An arginine on one of the target's helices is the landmark of this site: the starting binder meets it with loop backbone, an asparagine and a tyrosine. The target is 2-amino-4-hydroxy-6-hydroxymethyldihydropteridine diphosphokinase from Bacillota, an enzyme of folate synthesis, and the binder is a 64-residue miniprotein. All structures and binding changes here are computer predictions, with nothing measured in the lab.

Target sequence: MADYYIGLGANLGDRESLLAAAIREIRKIPGLTVSALSSLYETPPWGKTDQPVFYNAVVAVETQLPPERMLHLCLAVEAKLGRVRREKWGARTIDLDILWHRRDVHTAELQIPHPYLTERAFVLVPLCELSPQLPIKGKRASEWLSLLPDAEKIKK

Starting binder: QKFLSPYLVRFMREGGAYDNDIYDRMVDAQMAAKKKYSDEEEAKRAFEKEADKLLEELRRKLAQ

Structure prediction before any mutation:
């Protein structure tokens, strides 16, 4: 069981390279180790939306950094990688979400566990690859996943 | 085509958590292969050849 689990999502451009770049930036943070990386999963497009298919992964993180510091660091990584896309005239978007921490957080700026963690197969599938026994709101991550009808649509 | 991420997963499973140099070189190898070869299969083969060397280098470092 790691100190944090962070969800990564990318939906535009070279999504694999963008996720790898985000992980590179996280690995540079002093006092932080990325201890595990899930496989990269595809989230199918919903309905008739214009939005591209997401690639999703989860990383396990070992650190003593407090949750507010982690939030700011995740936002900085998003900003750094988003700014590069403007120069190339293509939309490239990376999302970093703090999914879980050893200690619950409920502030105006930050909710941990993530508010929708138990409802999203595209997060629970990669999370369960790394930590199927992770305790979330009185159930294991694998138990939450078993309740979701769309989980089989999330593919490597 | 996803050919970088399976190697990064293997890298992490094989004990690469603290080796930022090999991680960076693996990501750079994929970018270099895609820049050099427009054909995806040629880029994939070029990357995989270099990535296999990097995984072997990791194994040697961990055995020391």
């Amino acid at each position: 069981m790691a100190d944090y689990y962070i969800g990564l999502g990318a939906n535009l451009g070279d999504r694999e390279s963008l996720l790898a770049a985000a992980i590179r930036e996280i690995r540079k943070i002093p006092g932080l180790t990325v201890s595990a990386l899930s496989s990269l999963y595809e989230t199918p497009p919903w309905g008739k939306t214009d939005q591209p298919v997401f690639y999703n992964a989860v990383v396990a993180v070992e650190t003593q950094l407090p949750p507010e510091r982690m939030l700011h660091l995740c936002l900085a990584v998003e900003a750094k990688l988003g700014r590069v896309r403007r120069e190339k005239w293509g939309a490239r978007t990376i999302d970093l979400d703090i999914l879980w921490h050893r200690r619950d957080v409920h502030t105006a700026e930050l909710q941990i566990p993530h508010p929708y963690l138990t409802e999203r197969a595209f997060v629970l599938v990669p999370l369960c690859e790394l930590s199927p026994q992770l305790p979330i709101k009185g159930k294991r991550a694998s138990e939450w996943l078993s309740l979701l009808p769309d989980a089989e649509k999330i593919k490597k | 085509q996803k050919f970088l991420s399976p190697y990064l997963v293997r890298f992490m499973r094989e004990g690469g958590a603290y080796d930022n140099d090999i991680y960076d070189r693996m990501v750079d190898a994929q970018m270099a292969a895609k820049k050099k070869y427009s054909d995806e299969e040629e880029a994939k083969r070029a990357f995989e050849k270099e990535a296999d060397k990097l995984l072997e280098e990791l194994r040697r470092k961990l055995a020391q």

Residues written with a letter and number, like that arginine, R27, are the target's; binder residues go by position. The binder's first helix runs from E16 along the strand bearing L37, and its second lies against the target helix carrying S17 and R24.

Position 1, at the binder's tip, only grazes E16. What does Q to R do there? The modelled interface improves, and the replacement is kept. The arginine merely brushes E16 and Y55, so its contacts do not explain the gain.

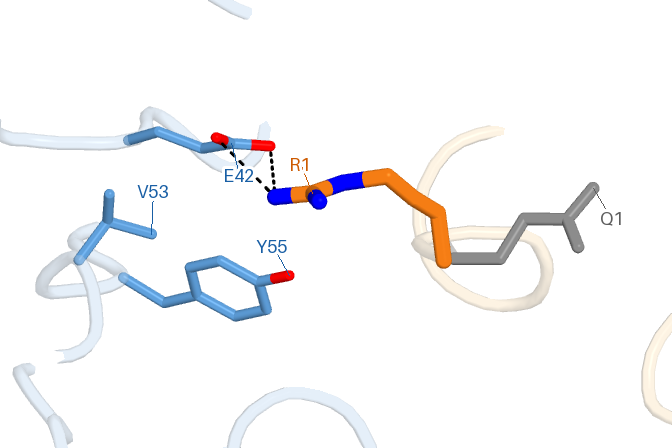
Q to R at position 1 near E42, V53 and Y55, with the old side chain gray, the new one orange and target residues blue. Dashes in these pictures mark polar contacts in a single prediction; only those that persist from model to model count as bonds in the text.

In the first helix, position 12 packs against V34, S35, A36 and L37. How does M to E fare? The modelled interface deteriorates sharply. The glutamate forms a salt bridge with R27 but keeps only L37 of the old packing, and position 2 slips off E16. In this setting, the charge pair apparently cannot repay those losses.

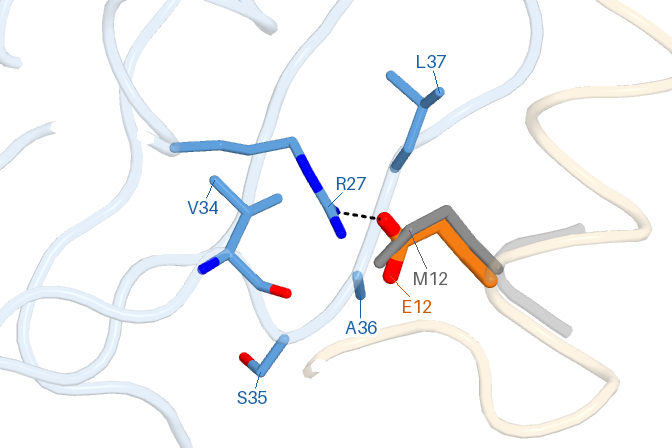
M to E at position 12, with R27 and V34 through L37.

What follows from L to K at both positions 4 and 8, where the first packs on E16 and the second grazes A20 and L37? A steep deterioration of the modelled interface, with no reliable placement for the binder. Charge may be unwelcome on this partly hydrophobic face, though either lysine could be responsible.

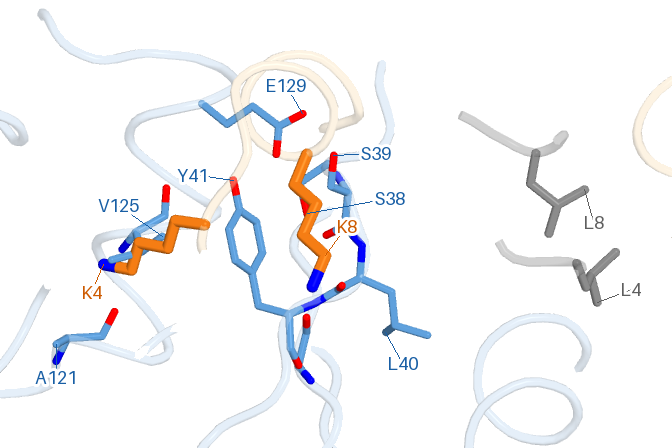
L to K at positions 4 and 8, laid onto the earlier pose, near S38, S39, L40 and Y41.

The lysine at position 2 lies against E16, L40, E42 and Y55, bonding to the L40 backbone and pairing with E42. What happens with K to L? The modelled interface deteriorates greatly. Leucine retains much of the packing but neither polar link, which suggests that the lysine's charged tip matters.

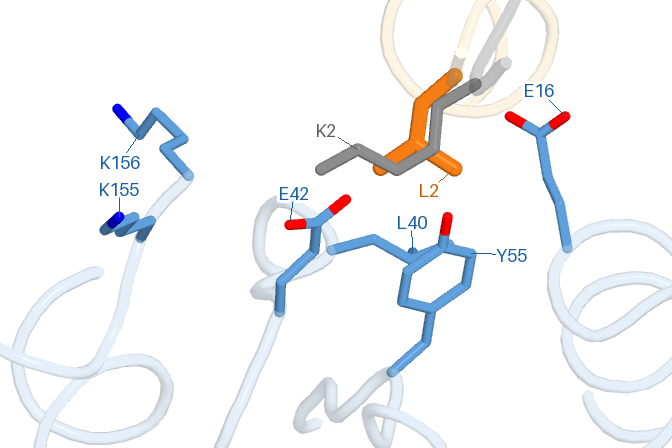
K to L at position 2, with E16, L40, E42 and Y55.

Suppose M to E at position 12, on the V34 to L37 stretch, comes with Q to G at position 30, which hydrogen-bonds to E16 and S17? The modelled interface improves, and both replacements join the best design so far. This time the glutamate pairs with R27 and preserves the strand packing. Glycine makes no stable contact, but position 31 settles on S17 and position 34 pairs with E16, while position 24 loses its polar links to R24. Since the glutamate alone did poorly, removing the glutamine probably lets the binder sit in a way that accommodates it.

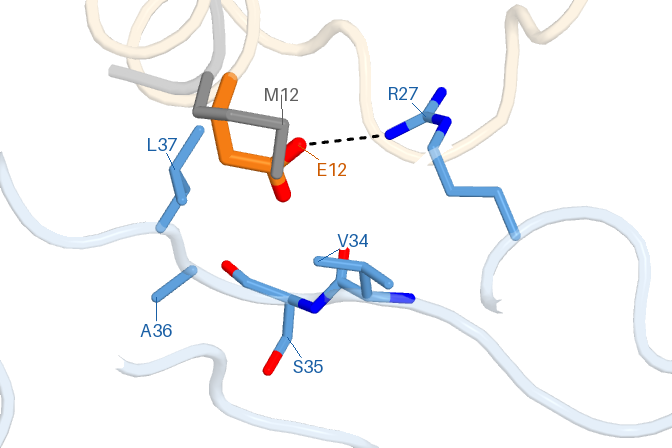
M to E at position 12 in the double replacement, with R27 and V34 through L37.

Position 8 now rests on A20, and position 24, in the second helix, on R24. What comes of L to M at position 8 with D to I at position 24? The modelled interface deteriorates severely, and the binder finds no dependable pose. Removing an acid beside R24 is a plausible cause, but the methionine cannot be ruled out.

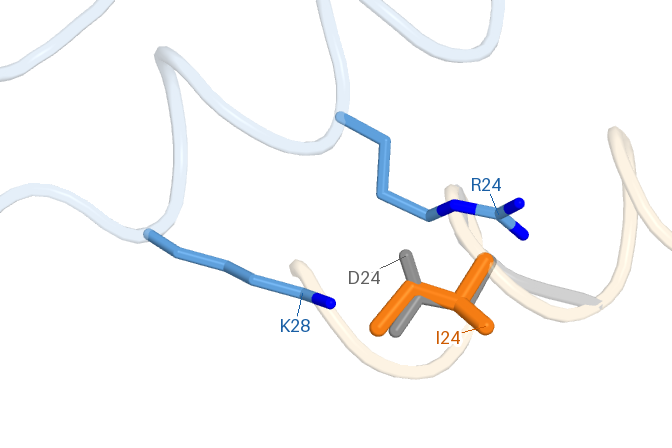
D to I at position 24, laid onto the earlier pose, with R24 and K28.

The glutamate at position 12 pairs with R27, while the lysine at position 34 pairs with D14 and E16 and bonds to S17. What about E to A at position 12 and K to Q at position 34? The modelled interface deteriorates by a wide margin. Alanine hardly reaches L37, and glutamine keeps only the S17 bond. Lost salt bridges and strand packing probably outweigh the contacts gained elsewhere.

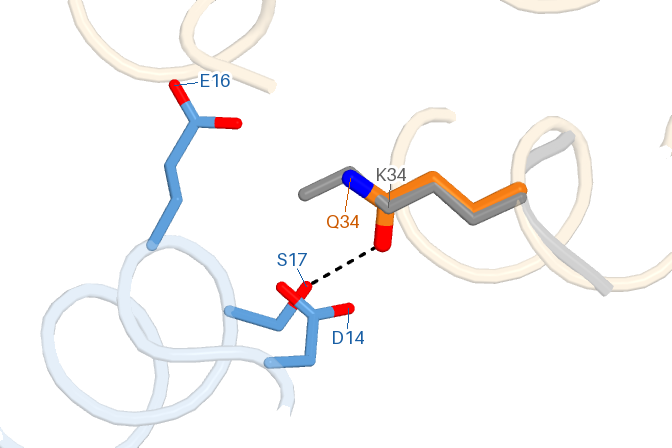
K to Q at position 34, with D14, E16 and S17.

How does K to R perform at positions 2 and 34, whose lysines pair with E42 and with D14 and E16, respectively? The modelled interface deteriorates. The first arginine bonds to the L40 and K156 backbones but loses the E42 salt bridge; the second keeps its salt bridges but drops the S17 bond. Side-chain shape seems to matter along with charge.

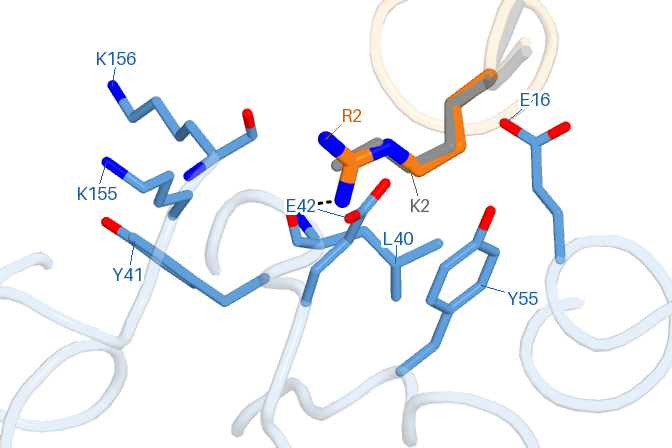
K to R at position 2, with E16, L40, E42, Y55 and K156.

The serine at position 5 bonds to E16 and touches L40, whereas position 26 has no lasting contact. What results from S to W at position 5 and M to L at position 26? The modelled interface improves, and both are carried forward. Tryptophan spreads over E16, L19, A20, I23, L37, S39, L40 and A57 and hydrogen-bonds to the S38 backbone, while position 11 comes to rest on R27. The leucine stays off the target. Filling a hydrophobic hollow is a likely explanation, although the replacements are not tested separately.

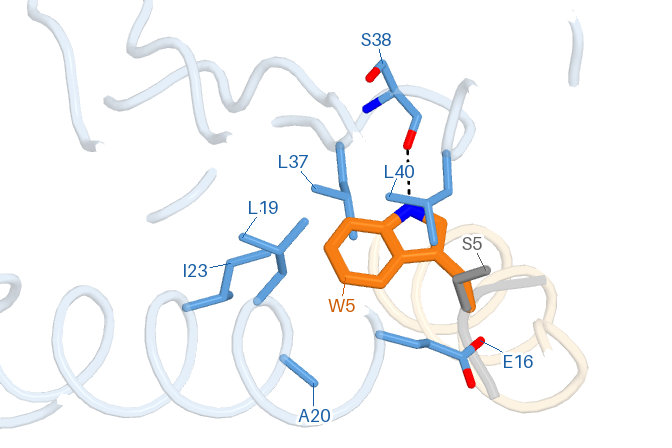
S to W at position 5, with E16, L19, A20, I23, L37, S38 and L40.

In that same hollow, what does W to Y at position 5 bring? The modelled interface is about unchanged, so tryptophan stays. Tyrosine gives up A20 and A57 but keeps the remaining packing and the S38 bond, suggesting that either ring with a hydrogen-bond donor serves.

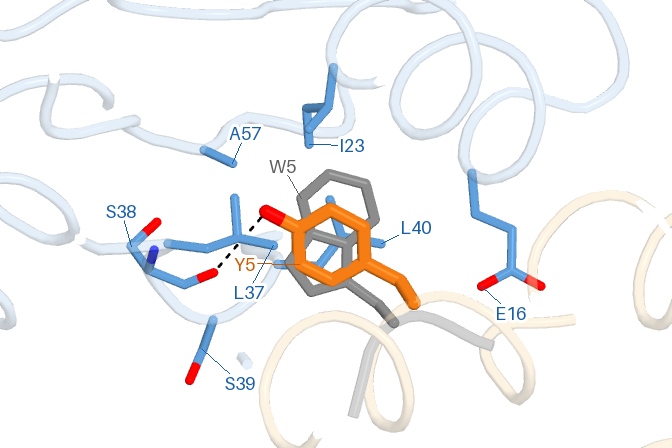
W to Y at position 5, with E16, I23, L37, S38, L40 and A57.

Loop positions 3 and 16 bond through their backbones to E16 and R27, respectively. What is the effect of F to Y at position 3 with G to Q at position 16? The modelled interface deteriorates. Tyrosine keeps its bond, but glutamine loses hold of R27, and position 20 releases that residue's backbone. The loop may need a conformation that glycine adopts most easily.

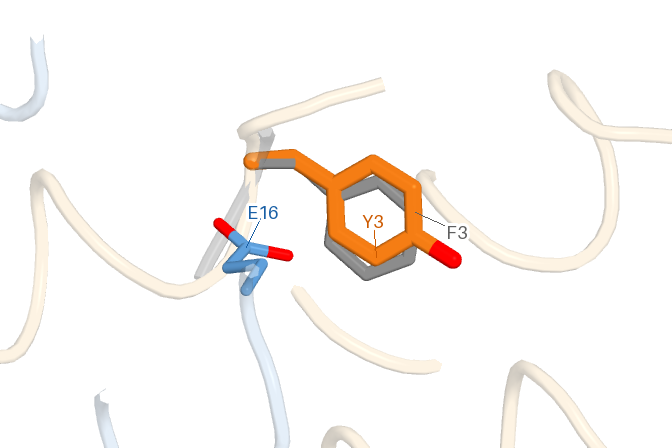
F to Y at position 3, with E16.

Take K to L at position 2, which pairs with E42, together with L to Y at position 8, which rests on A20: what then? The modelled interface deteriorates heavily. Tyrosine still packs on A20, but leucine again forfeits the salt bridge, and position 11 leaves R27. This fits the result for that leucine alone, leaving the tyrosine's share unknown.

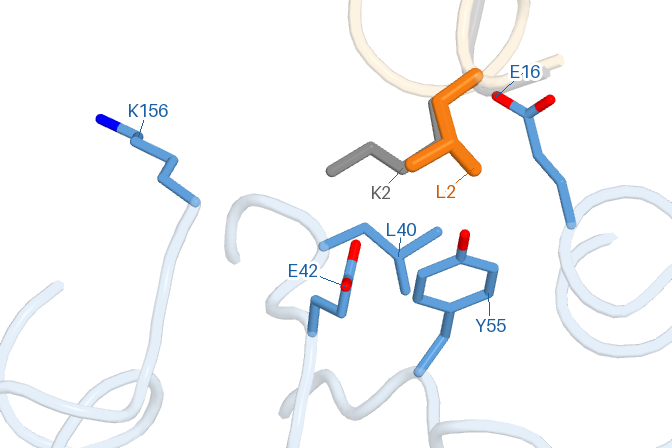
K to L at position 2, with E16, L40, E42, Y55 and K156.

Position 16 bonds to R27, and position 23 lies across I23, R24 and R27 while bonding to the A20 backbone. How does a candidate with G to Y at position 16 and Y to Q at position 23 do? Its modelled interface deteriorates drastically. The new tyrosine finds no steady partner, and glutamine touches only R27. Both the disturbed loop and the missing ring may contribute.

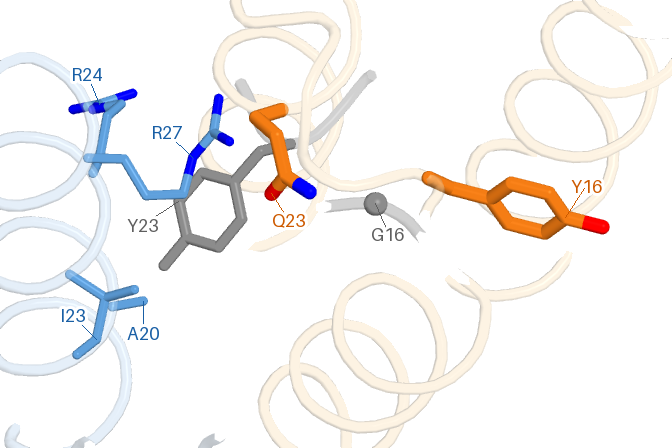
G to Y at position 16 and Y to Q at position 23, with A20, I23, R24 and R27.

Position 1 skims E16 and Y55, and position 31 packs on S17. What do R to D at position 1 and M to S at position 31 change? The modelled interface holds roughly level, and neither is adopted. Aspartate just brushes E16 and serine leaves the target, so both positions appear peripheral in this design.

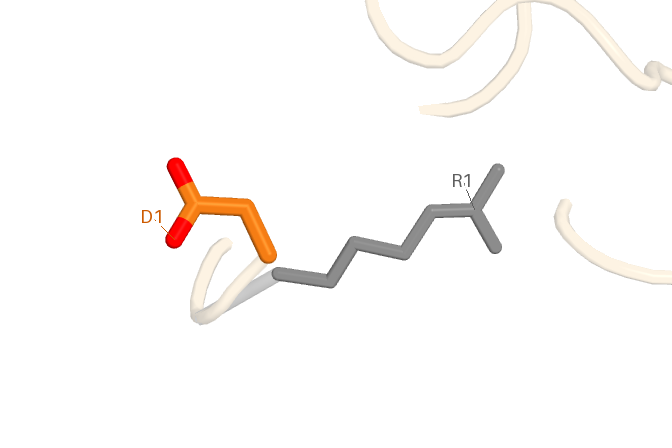
R to D at position 1, with no target residue close enough to draw.

Next come L to T at position 4, against E16, and K to L at position 34, against D14, E16 and S17. Which way does this go? The modelled interface deteriorates. Threonine keeps the backbone bond to E16 without the packing, and leucine scarcely meets D14. A new salt bridge from position 1 to D14 apparently does not compensate.

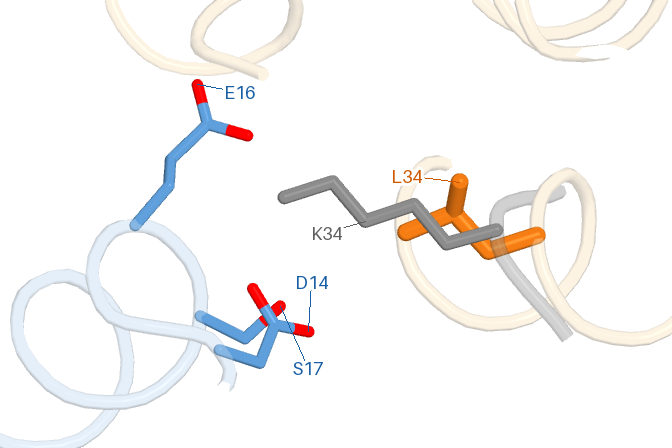
K to L at position 34, with D14, E16 and S17.

The alanine at loop position 17 bonds to R27 through its backbone. What does A to R do? It makes little difference to the modelled interface, and alanine remains. Arginine keeps that bond, packs on T33 and S35 and pairs with E62. The contacts do not explain why these additions bring no gain.

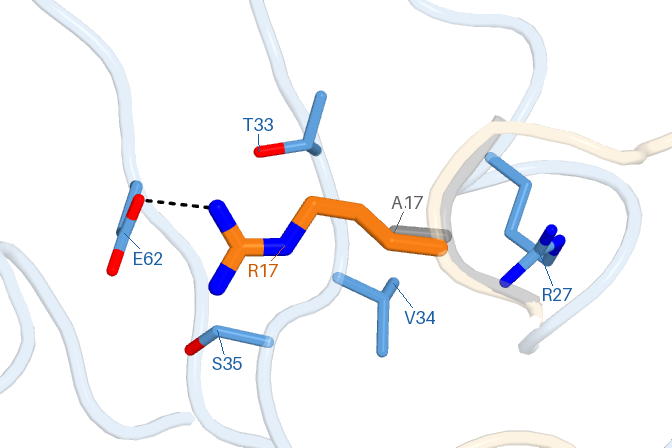
A to R at position 17, with R27, T33, V34, S35 and E62.

Positions 4 and 11 pack on E16 and R27, respectively. How do L to V at position 4 and F to Y at position 11 turn out? The modelled interface deteriorates. Valine keeps its contacts, but tyrosine only skims R27, position 20 loses the R27 backbone and position 5 loses I23. A looser fit around R27 may be the cause, though neither replacement is isolated.

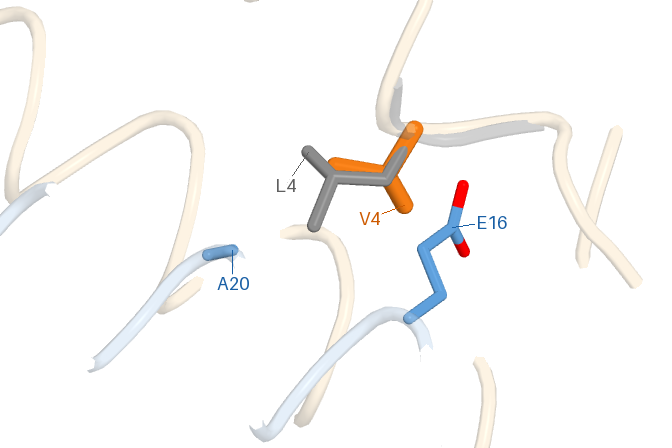
L to V at position 4, with E16 and A20.

The best design overall carries R at position 1, W at 5, E at 12, L at 26 and G at 30. Its modelled interface is far better than the starting one and is predicted with confidence.

Final binder: RKFLWPYLVRFEREGGAYDNDIYDRLVDAGMAAKKKYSDEEEAKRAFEKEADKLLEELRRKLAQ

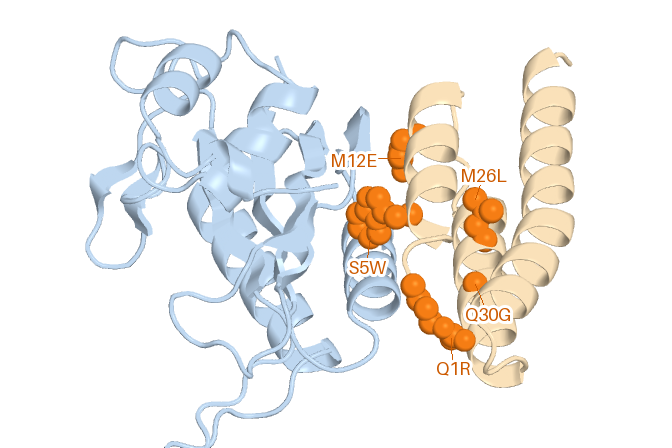
The final complex, with the target pale blue, the binder pale orange and side chains that differ from the start as orange spheres.

The predictions favor tryptophan or tyrosine at position 5, filling the hollow by L19, L37 and L40 and bonding to the S38 backbone. They favor lysine at position 2 for E42 and, less directly, at position 34 for D14 and E16. Around R27, the preferred arrangement has phenylalanine at 11, glycine at 16, tyrosine at 23 and glutamate at 12, the last only alongside glycine at 30. Aspartates at 24 and 28 complement R24, and leucines at 4 and 8 are best retained, though much of this evidence comes from paired replacements. Positions 1, 17 and 31 look tolerant. The predictions argue against neutralizing the two lysines, adding bulk at 16, or putting charge at both 4 and 8.